# Reshaping a nanobody against a Salmonella phage tail protein

Our starting design was a nanobody of 126 residues, and the model could not place it with confidence on its target, a phage tail protein from Salmonella enterica. All structures and outcomes here were computed, with a predicted interface rather than an experiment settling each comparison.

Target sequence: MSSLKKALLSATPEAVPCHLLGIDAFIRRMSAMELIQYDEGISAAREKDDARATVMLSAGLILSAMVTDKGVPYAREDLPTEEEIAGKFDHGAIIDAVSKIQRCSYGTLEEAEKN

Starting nanobody: QVQLVESGGGLVQAGGSLRLSCAASGRTFIIGTMGWFRQAQGKEREFVATINLIGDSTYYTNSVKGRFTISRDDATNTVYLQMNSLKPEDTAIYYCAASPLQLPGGRMLESEVAYWGQGTQVTVSS

Predicted complex (target, then binder):
């Protein structure tokens, strides 16, 4: 077993404190592949004017970014579904949450939180 | 909050060119994407072009591809729309728009726009 391979793939992501969706929570940086998949999904949905798909993809991104204060993902049963998020929160709240997750992943979260 | 101010509109003959500018001021660090919409008289406002902060990726509506170019000056928080080979169908009020979302490679929906400019008239005579 390669110790470098294990070290690189075992690192726990940093938990970043963030106020989103009306609560104080922790989020993580998204992987490069997660960002690509989200961007491609959103682009396809927006080309079709599929507002439902854009909201569901956004809710999915938010839920996938949430971690404990130790950077550990939540079990699926401990999180609401994408439909529950879309049914509870208005569009502005969802946009705000997504923008904070994006900024965290691109290194600008500290400026966004100071808003 | 963010204020957006457009300039560069006017009257031009078909086949001509114009360059629109949009200067952002205020809390500009919250902007992830900027772009342009336009509204012809009696029609709904439509998306024209967008540019994001990450990698300067751009996206254009089909009717302007190859004729319009959106660009950004990072030092001045200004976005430009270079409009070449203008047609009478391009006549509209052009609105600068800004979103907090990072949208590399995708168009901006009106529902995602947090800040609008006042609009600048572009009139293309035949």
């Amino acid at each position: 077993m390669s110790s470098l391979k294990k070290a690189l793939l075992s690192a726990t992501p940093e938990a970043v404190p963030c106020h989103l969706l009306g609560i104080d929570a922790f989020i993580r940086r998204m992987s490069a592949m997660e960002l690509i998949q989200y961007d491609e999904g959103i682009s396809a949905a927006r080309e079709k004017d599929d507002a439902r798909a854009t909201v569901m993809l956004s809710a999915g991104l938010i839920l996938s970014a949430m971690v404990t204060d130790k950077g550990v993902p939540y079990a699926r049963e401990d999180l609401p579904t994408e439909e529950e998020i879309a049914g509870k929160f208005d569009h502005g709240a969802i946009i705000d949450a997504v923008s904070k997750i994006q900024r965290c992943s691109y290194g600008t979260l500290e400026e966004a939180e100071k808003n | 909050q963010v204020q957006l101010v457009e300039s560069g509109g006017g009257l031009v003959q078909a086949g001509g060119s114009l360059r629109l500018s949009c200067a952002a001021s205020g809390r500009t660090f919250i902007i992830g994407t900027m772009g342009w919409f336009r509204q012809a008289q009696g029609k709904e406002r439509e998306f024209v072009a967008t540019i994001n902060l990450i990698g300067d990726s751009t996206y254009y509506t089909n009717s302007v591809k190859g004729r319009f170019t959106i660009s950004r000056d990072d030092a001045t928080n200004t976005v430009y729309l270079q409009m070449n080979s203008l047609k009478p169908e391009d006549t509209a009020i052009y609105y600068c728009a800004a979103s907090p979302l990072q949208l590399p490679g995708g168009r901006m929906l009106e529902s995602e726009v947090a800040y609008w400019g006042q609009g600048t008239q572009v009139t293309v005579s035949s």

Residues were numbered sequentially along each chain, without an antibody scheme. Each variant was built on and compared with the best design so far, the current lead.

## p.Phe29Asp

We began in the binder's CDR1 loop with p.Phe29Asp, which was strongly favored by the calculation. The nanobody now had a well-defined placement, with the backbone of Asp29 hydrogen-bonding to target Arg103. An acid near an arginine may have suited the surface better than a phenyl ring, but a backbone bond alone hardly explained so large a gain. This variant became the current lead.

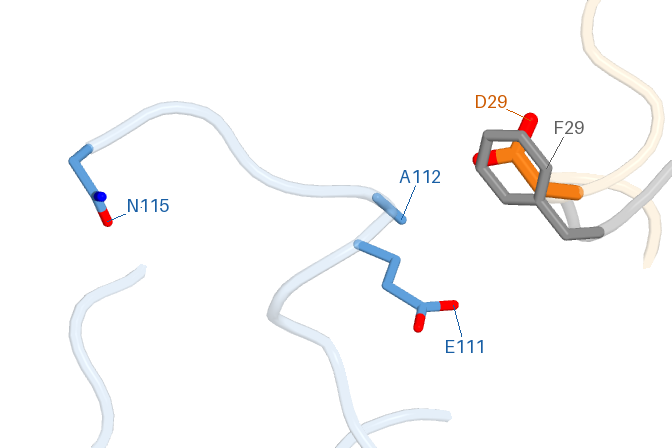
Binder p.Phe29Asp, with the old side chain in gray, the new one in orange, and target Glu111, Ala112 and Asn115 in blue. Here and below, any dashes link polar atoms that lie close in one sampled model; the discussion ignores those that don't recur across predictions.

## p.Leu109Tyr

In CDR3, p.Leu109Tyr was computed to be unfavorable. Leucine had rested against target Arg46 and Asp49. Tyrosine stayed on Arg46 and hydrogen-bonded to its backbone, but left Asp49. Binder Tyr59 also lost its hydrogen bond to target Glu47, and binder Arg107 and Glu112 stopped packing against Arg46. Perhaps the larger ring displaced its neighbors. Leucine stayed.

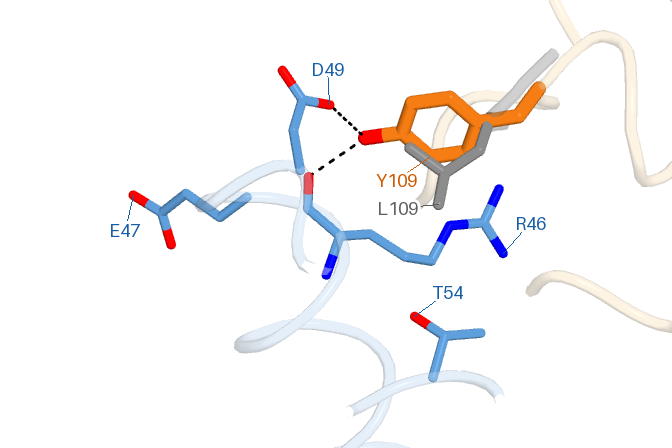
Binder p.Leu109Tyr with target Arg46, Glu47, Asp49 and Thr54.

## p.Ile30Trp

The CDR1 mutation p.Ile30Trp left the prediction about the same. Isoleucine had only grazed target Arg103, whereas the backbones of binder Trp30 and Ile31 now hydrogen-bonded to it. The big indole ring itself found no evident partner, and the mutation was not kept.

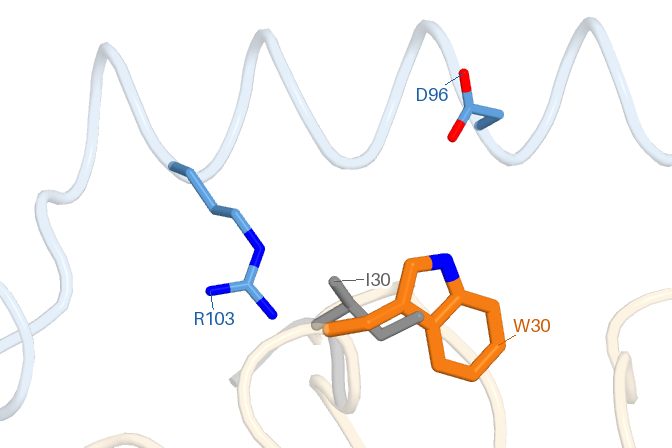
Binder p.Ile30Trp with target Asp96 and Arg103.

## p.Gly105Arg

The calculation was indifferent to p.Gly105Arg in CDR3. Where glycine had brushed target Ser43, arginine reached out to form a salt bridge with target Asp39. The cost of ordering a long, hydrated side chain may have canceled that attraction. The current lead stood.

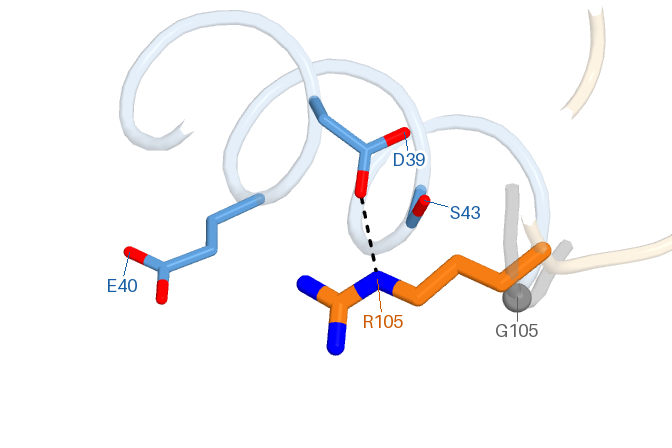
Binder p.Gly105Arg with target Asp39, Glu40 and Ser43.

## p.Leu101Val

With p.Leu101Val in CDR3, the nanobody was far less likely to bind, by the model. Leucine had nestled against Ile95, Val98 and Ser99 on a target helix, and with valine no reliable placement emerged. Valine, also hydrophobic but shorter and branched nearer the backbone, probably could not fill the same space. It was discarded.

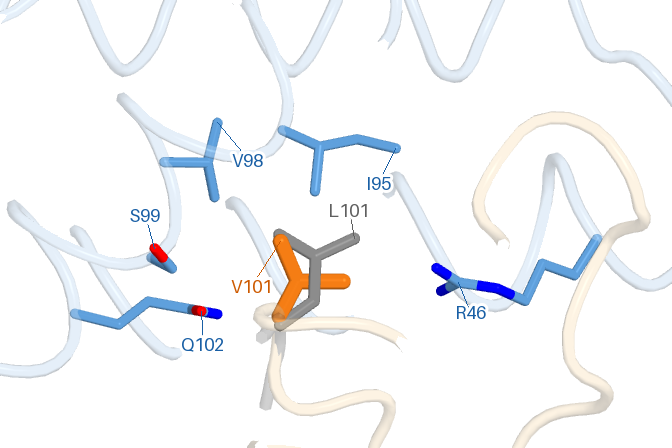
Binder p.Leu101Val with target Arg46, Ile95, Val98, Ser99 and Gln102.

## p.Leu101Asn

At the same position, p.Leu101Asn was strongly disfavored by the calculation. Again the model could not settle how the proteins met. Asparagine roughly preserved leucine's branching but offered a polar amide to target Ile95 and Val98. Together with valine, it suggested that this patch needed both reach and nonpolar character, so Leu101 remained.

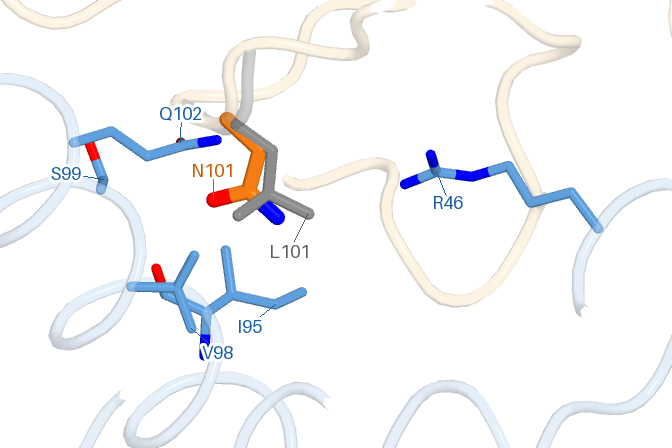
Binder p.Leu101Asn with target Arg46, Ile95, Val98, Ser99 and Gln102.

## p.Pro100Thr

Next door in CDR3, p.Pro100Thr was computed to be roughly neutral. Proline had lain against target Ile95, while threonine only skimmed Ile95 and Ser99. The hydrogen bonds from binder Asp29 to target Arg103 and from binder Tyr59 to target Glu47 vanished, as did the packing of binder Leu103 against target Arg46. The contacts did not explain why these losses cost so little. Proline was retained.

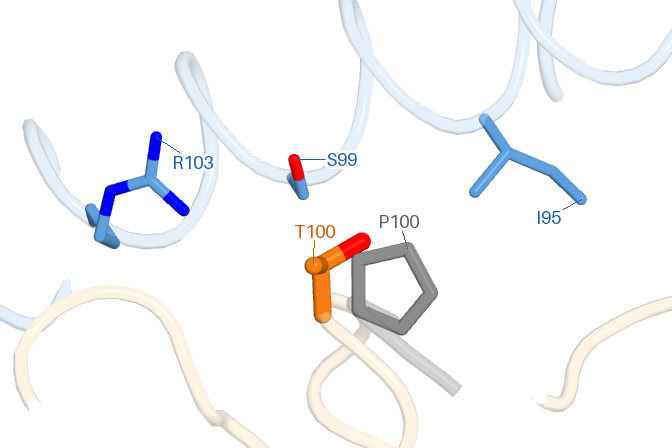
Binder p.Pro100Thr with target Ile95, Ser99 and Arg103.

## p.Leu109Pro

The calculation disfavored p.Leu109Pro in CDR3. Proline kept leucine's contact with target Arg46 but not with Asp49, and binder Arg107 no longer leaned on Arg46. Tyrosine had caused those same losses, suggesting that leucine's shape helped hold this cluster together. The current lead was unchanged.

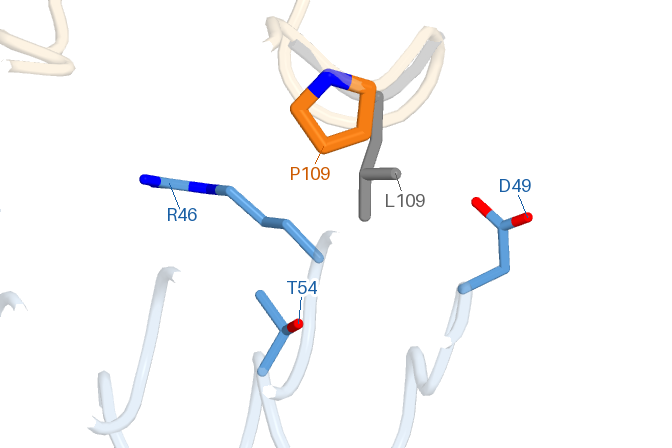
Binder p.Leu109Pro with target Arg46, Asp49 and Thr54.

## p.Arg107Lys

The CDR3 mutation p.Arg107Lys made the nanobody more likely to bind, by the model. Like arginine, lysine lay against target Arg46, but it added a salt bridge to target Asp49. Since the charge was the same, the gain plausibly came from where the shorter side chain put it. Although binder Leu101 lost its contact with target Ser99, this variant became the current lead.

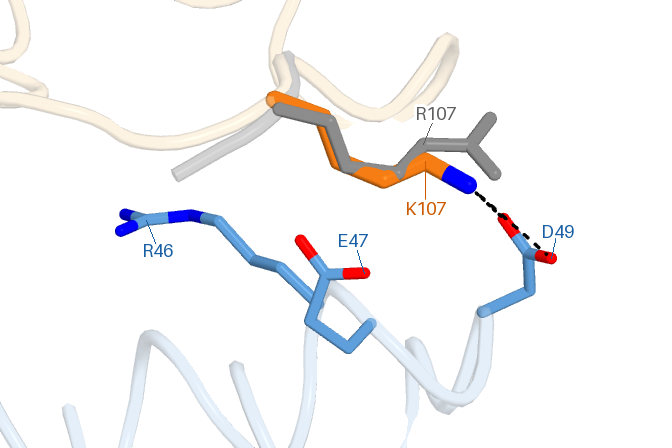
Binder p.Arg107Lys with target Arg46, Glu47 and Asp49.

## p.Pro104Val

Also in CDR3, p.Pro104Val was computed to be favorable. Proline had made no consistent contact with the target. Valine settled against target Asp39, and binder Leu109 gained a contact with target Ala51. Either the new packing or a loop freed from proline's ring could have been responsible. Val104 joined Asp29 and Lys107 in the current lead.

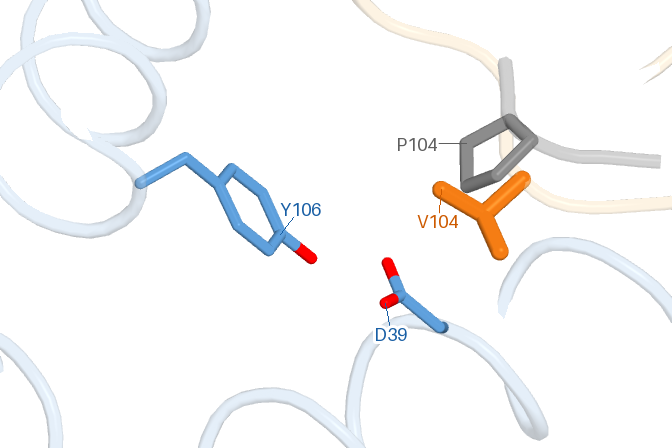
Binder p.Pro104Val with target Asp39 and Tyr106.

## p.Ser111Val

With p.Ser111Val in CDR3, binding was about as likely as before, by the model. Serine's backbone had hydrogen-bonded to target His91, and valine packed against that histidine instead. It looked like an even trade, and it was not carried forward.

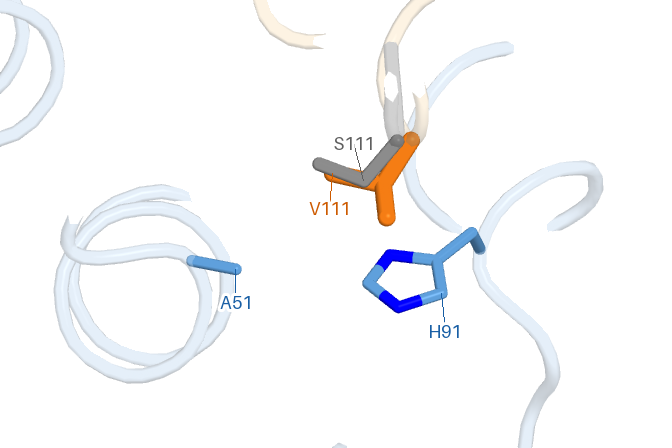
Binder p.Ser111Val with target Ala51 and His91.

## p.Leu101Lys

The CDR3 mutation p.Leu101Lys was computed to be highly unfavorable. In the current lead, leucine covered target Ile95 and Val98; with lysine, the binding arrangement became uncertain. Lysine had ample length, but burying its charge against nonpolar side chains would presumably have been costly. Leucine again stayed.

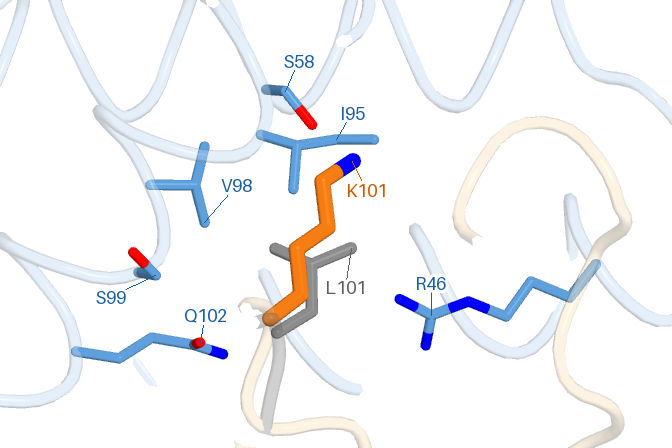
Binder p.Leu101Lys, laid onto the earlier design's pose, with target Arg46, Ser58, Ile95, Val98, Ser99 and Gln102.

## p.Glu112Leu

Further along CDR3, p.Glu112Leu was heavily disfavored by the calculation. Glutamate had both lain alongside target Arg46 and formed a salt bridge with it. Leucine could offer no charge, and the model no longer placed the nanobody reliably. That ion pair therefore seemed to be an anchor, and Glu112 was kept.

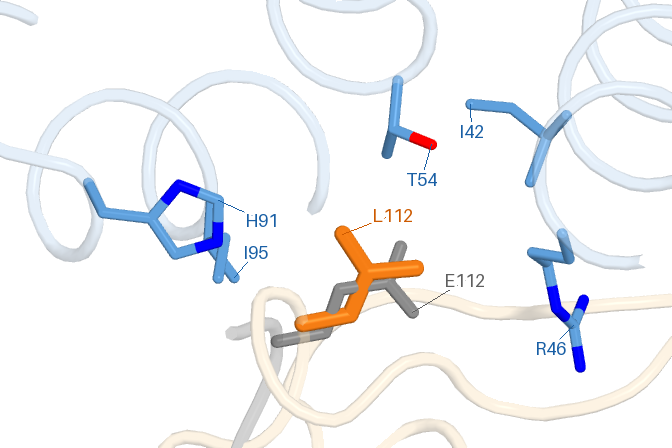
Binder p.Glu112Leu with target Ile42, Arg46, Thr54, His91 and Ile95.

## p.Gly105Ser

The calculation neither favored nor disfavored p.Gly105Ser in CDR3. Glycine's faint contacts with target Ser43 and Arg46 gave way to a hydrogen bond with Ser43, and binder Gln102 came to rest against target Tyr106. As with arginine here, a new polar interaction brought no clear benefit, possibly because water served about as well. Glycine remained.

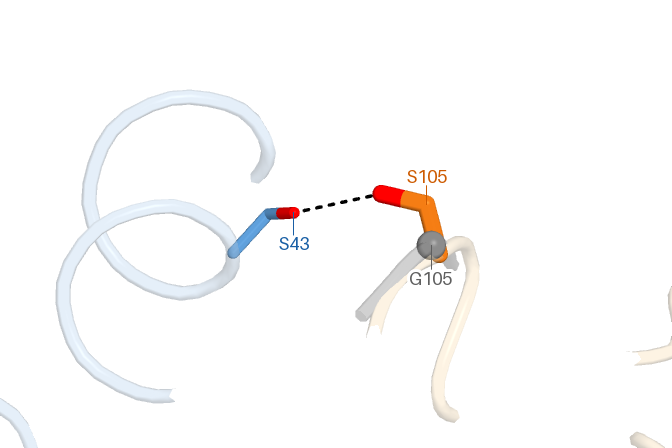
Binder p.Gly105Ser with target Ser43.

## p.Ile30Asp + p.Leu103Ile + p.Ser111Thr

The combination p.Ile30Asp + p.Leu103Ile + p.Ser111Thr was favored by the calculation and became the current lead. In CDR1, Ile30 had by now acquired a backbone hydrogen bond to target Arg103, which Asp30 reduced to a glancing touch. In CDR3, Ile103 sat against target Arg46 as leucine had, and Thr111 exchanged serine's backbone hydrogen bond for packing against target His91. Binder Pro100 also gained contact with target Ser99. A snugger CDR3 or added negative charge near Arg103 might have helped, but no mutation could be credited alone.

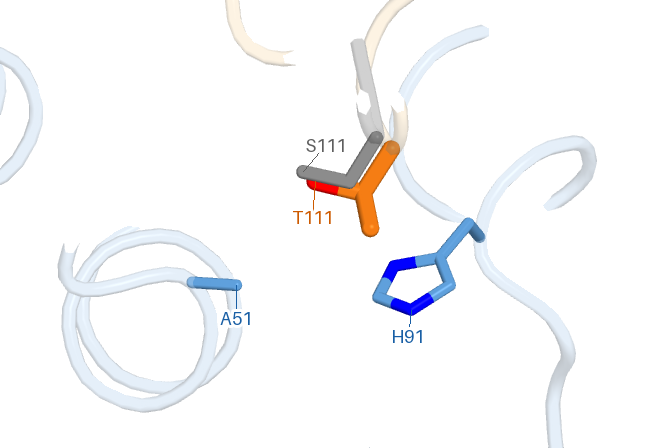
Binder p.Ser111Thr with target Ala51 and His91.

## The resulting design

That variant was the best overall, far more likely than the start to bind, by the model, and its interface was predicted with confidence. It carried p.Phe29Asp + p.Ile30Asp + p.Leu103Ile + p.Pro104Val + p.Arg107Lys + p.Ser111Thr.

Final nanobody: QVQLVESGGGLVQAGGSLRLSCAASGRTDDIGTMGWFRQAQGKEREFVATINLIGDSTYYTNSVKGRFTISRDDATNTVYLQMNSLKPEDTAIYYCAASPLQIVGGKMLETEVAYWGQGTQVTVSS

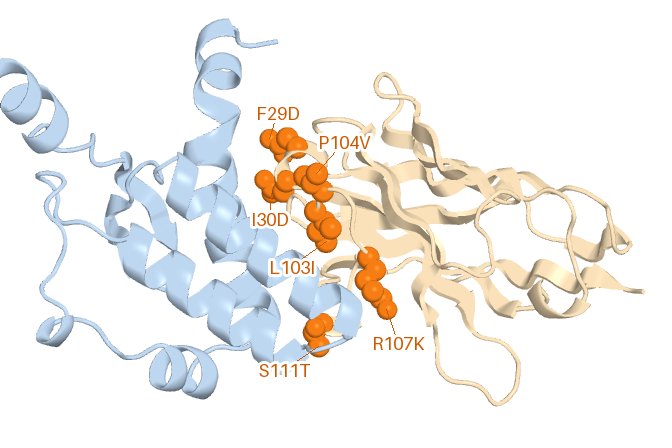
The whole final complex, with the target in pale blue, the binder in pale orange and side chains differing from the start as orange spheres.

So what did this target want? The predictions favored a CDR3 that surrounded target Arg46. Binder Ile103, Lys107 and Leu109 lay against it, while the acid of Glu112 paired with its charge. Lys107 also bridged to target Asp49, Leu109 extended over target Asp49 and Ala51, and Tyr59 from CDR2 hydrogen-bonded to target Glu47.

On the neighboring helix, the predictions favored leucine at binder position 101, covering target Ile95 and Val98. Around it, binder Pro100 met target Ile95 and Ser99, binder Thr111 met target His91, and binder Gln102 met the target's own Gln102 and Tyr106. Aspartate at binder position 29 and valine at 104 were favored too, although neither was among the final design's main contacts.

Extra polar contacts from binder position 105 and aromatic bulk at 30 bought no predicted gain. The choices to avoid, by the calculation, were tyrosine or proline at 109 and, above all, a nonpolar replacement for the acid at 112 or a shorter, polar or charged side chain at 101.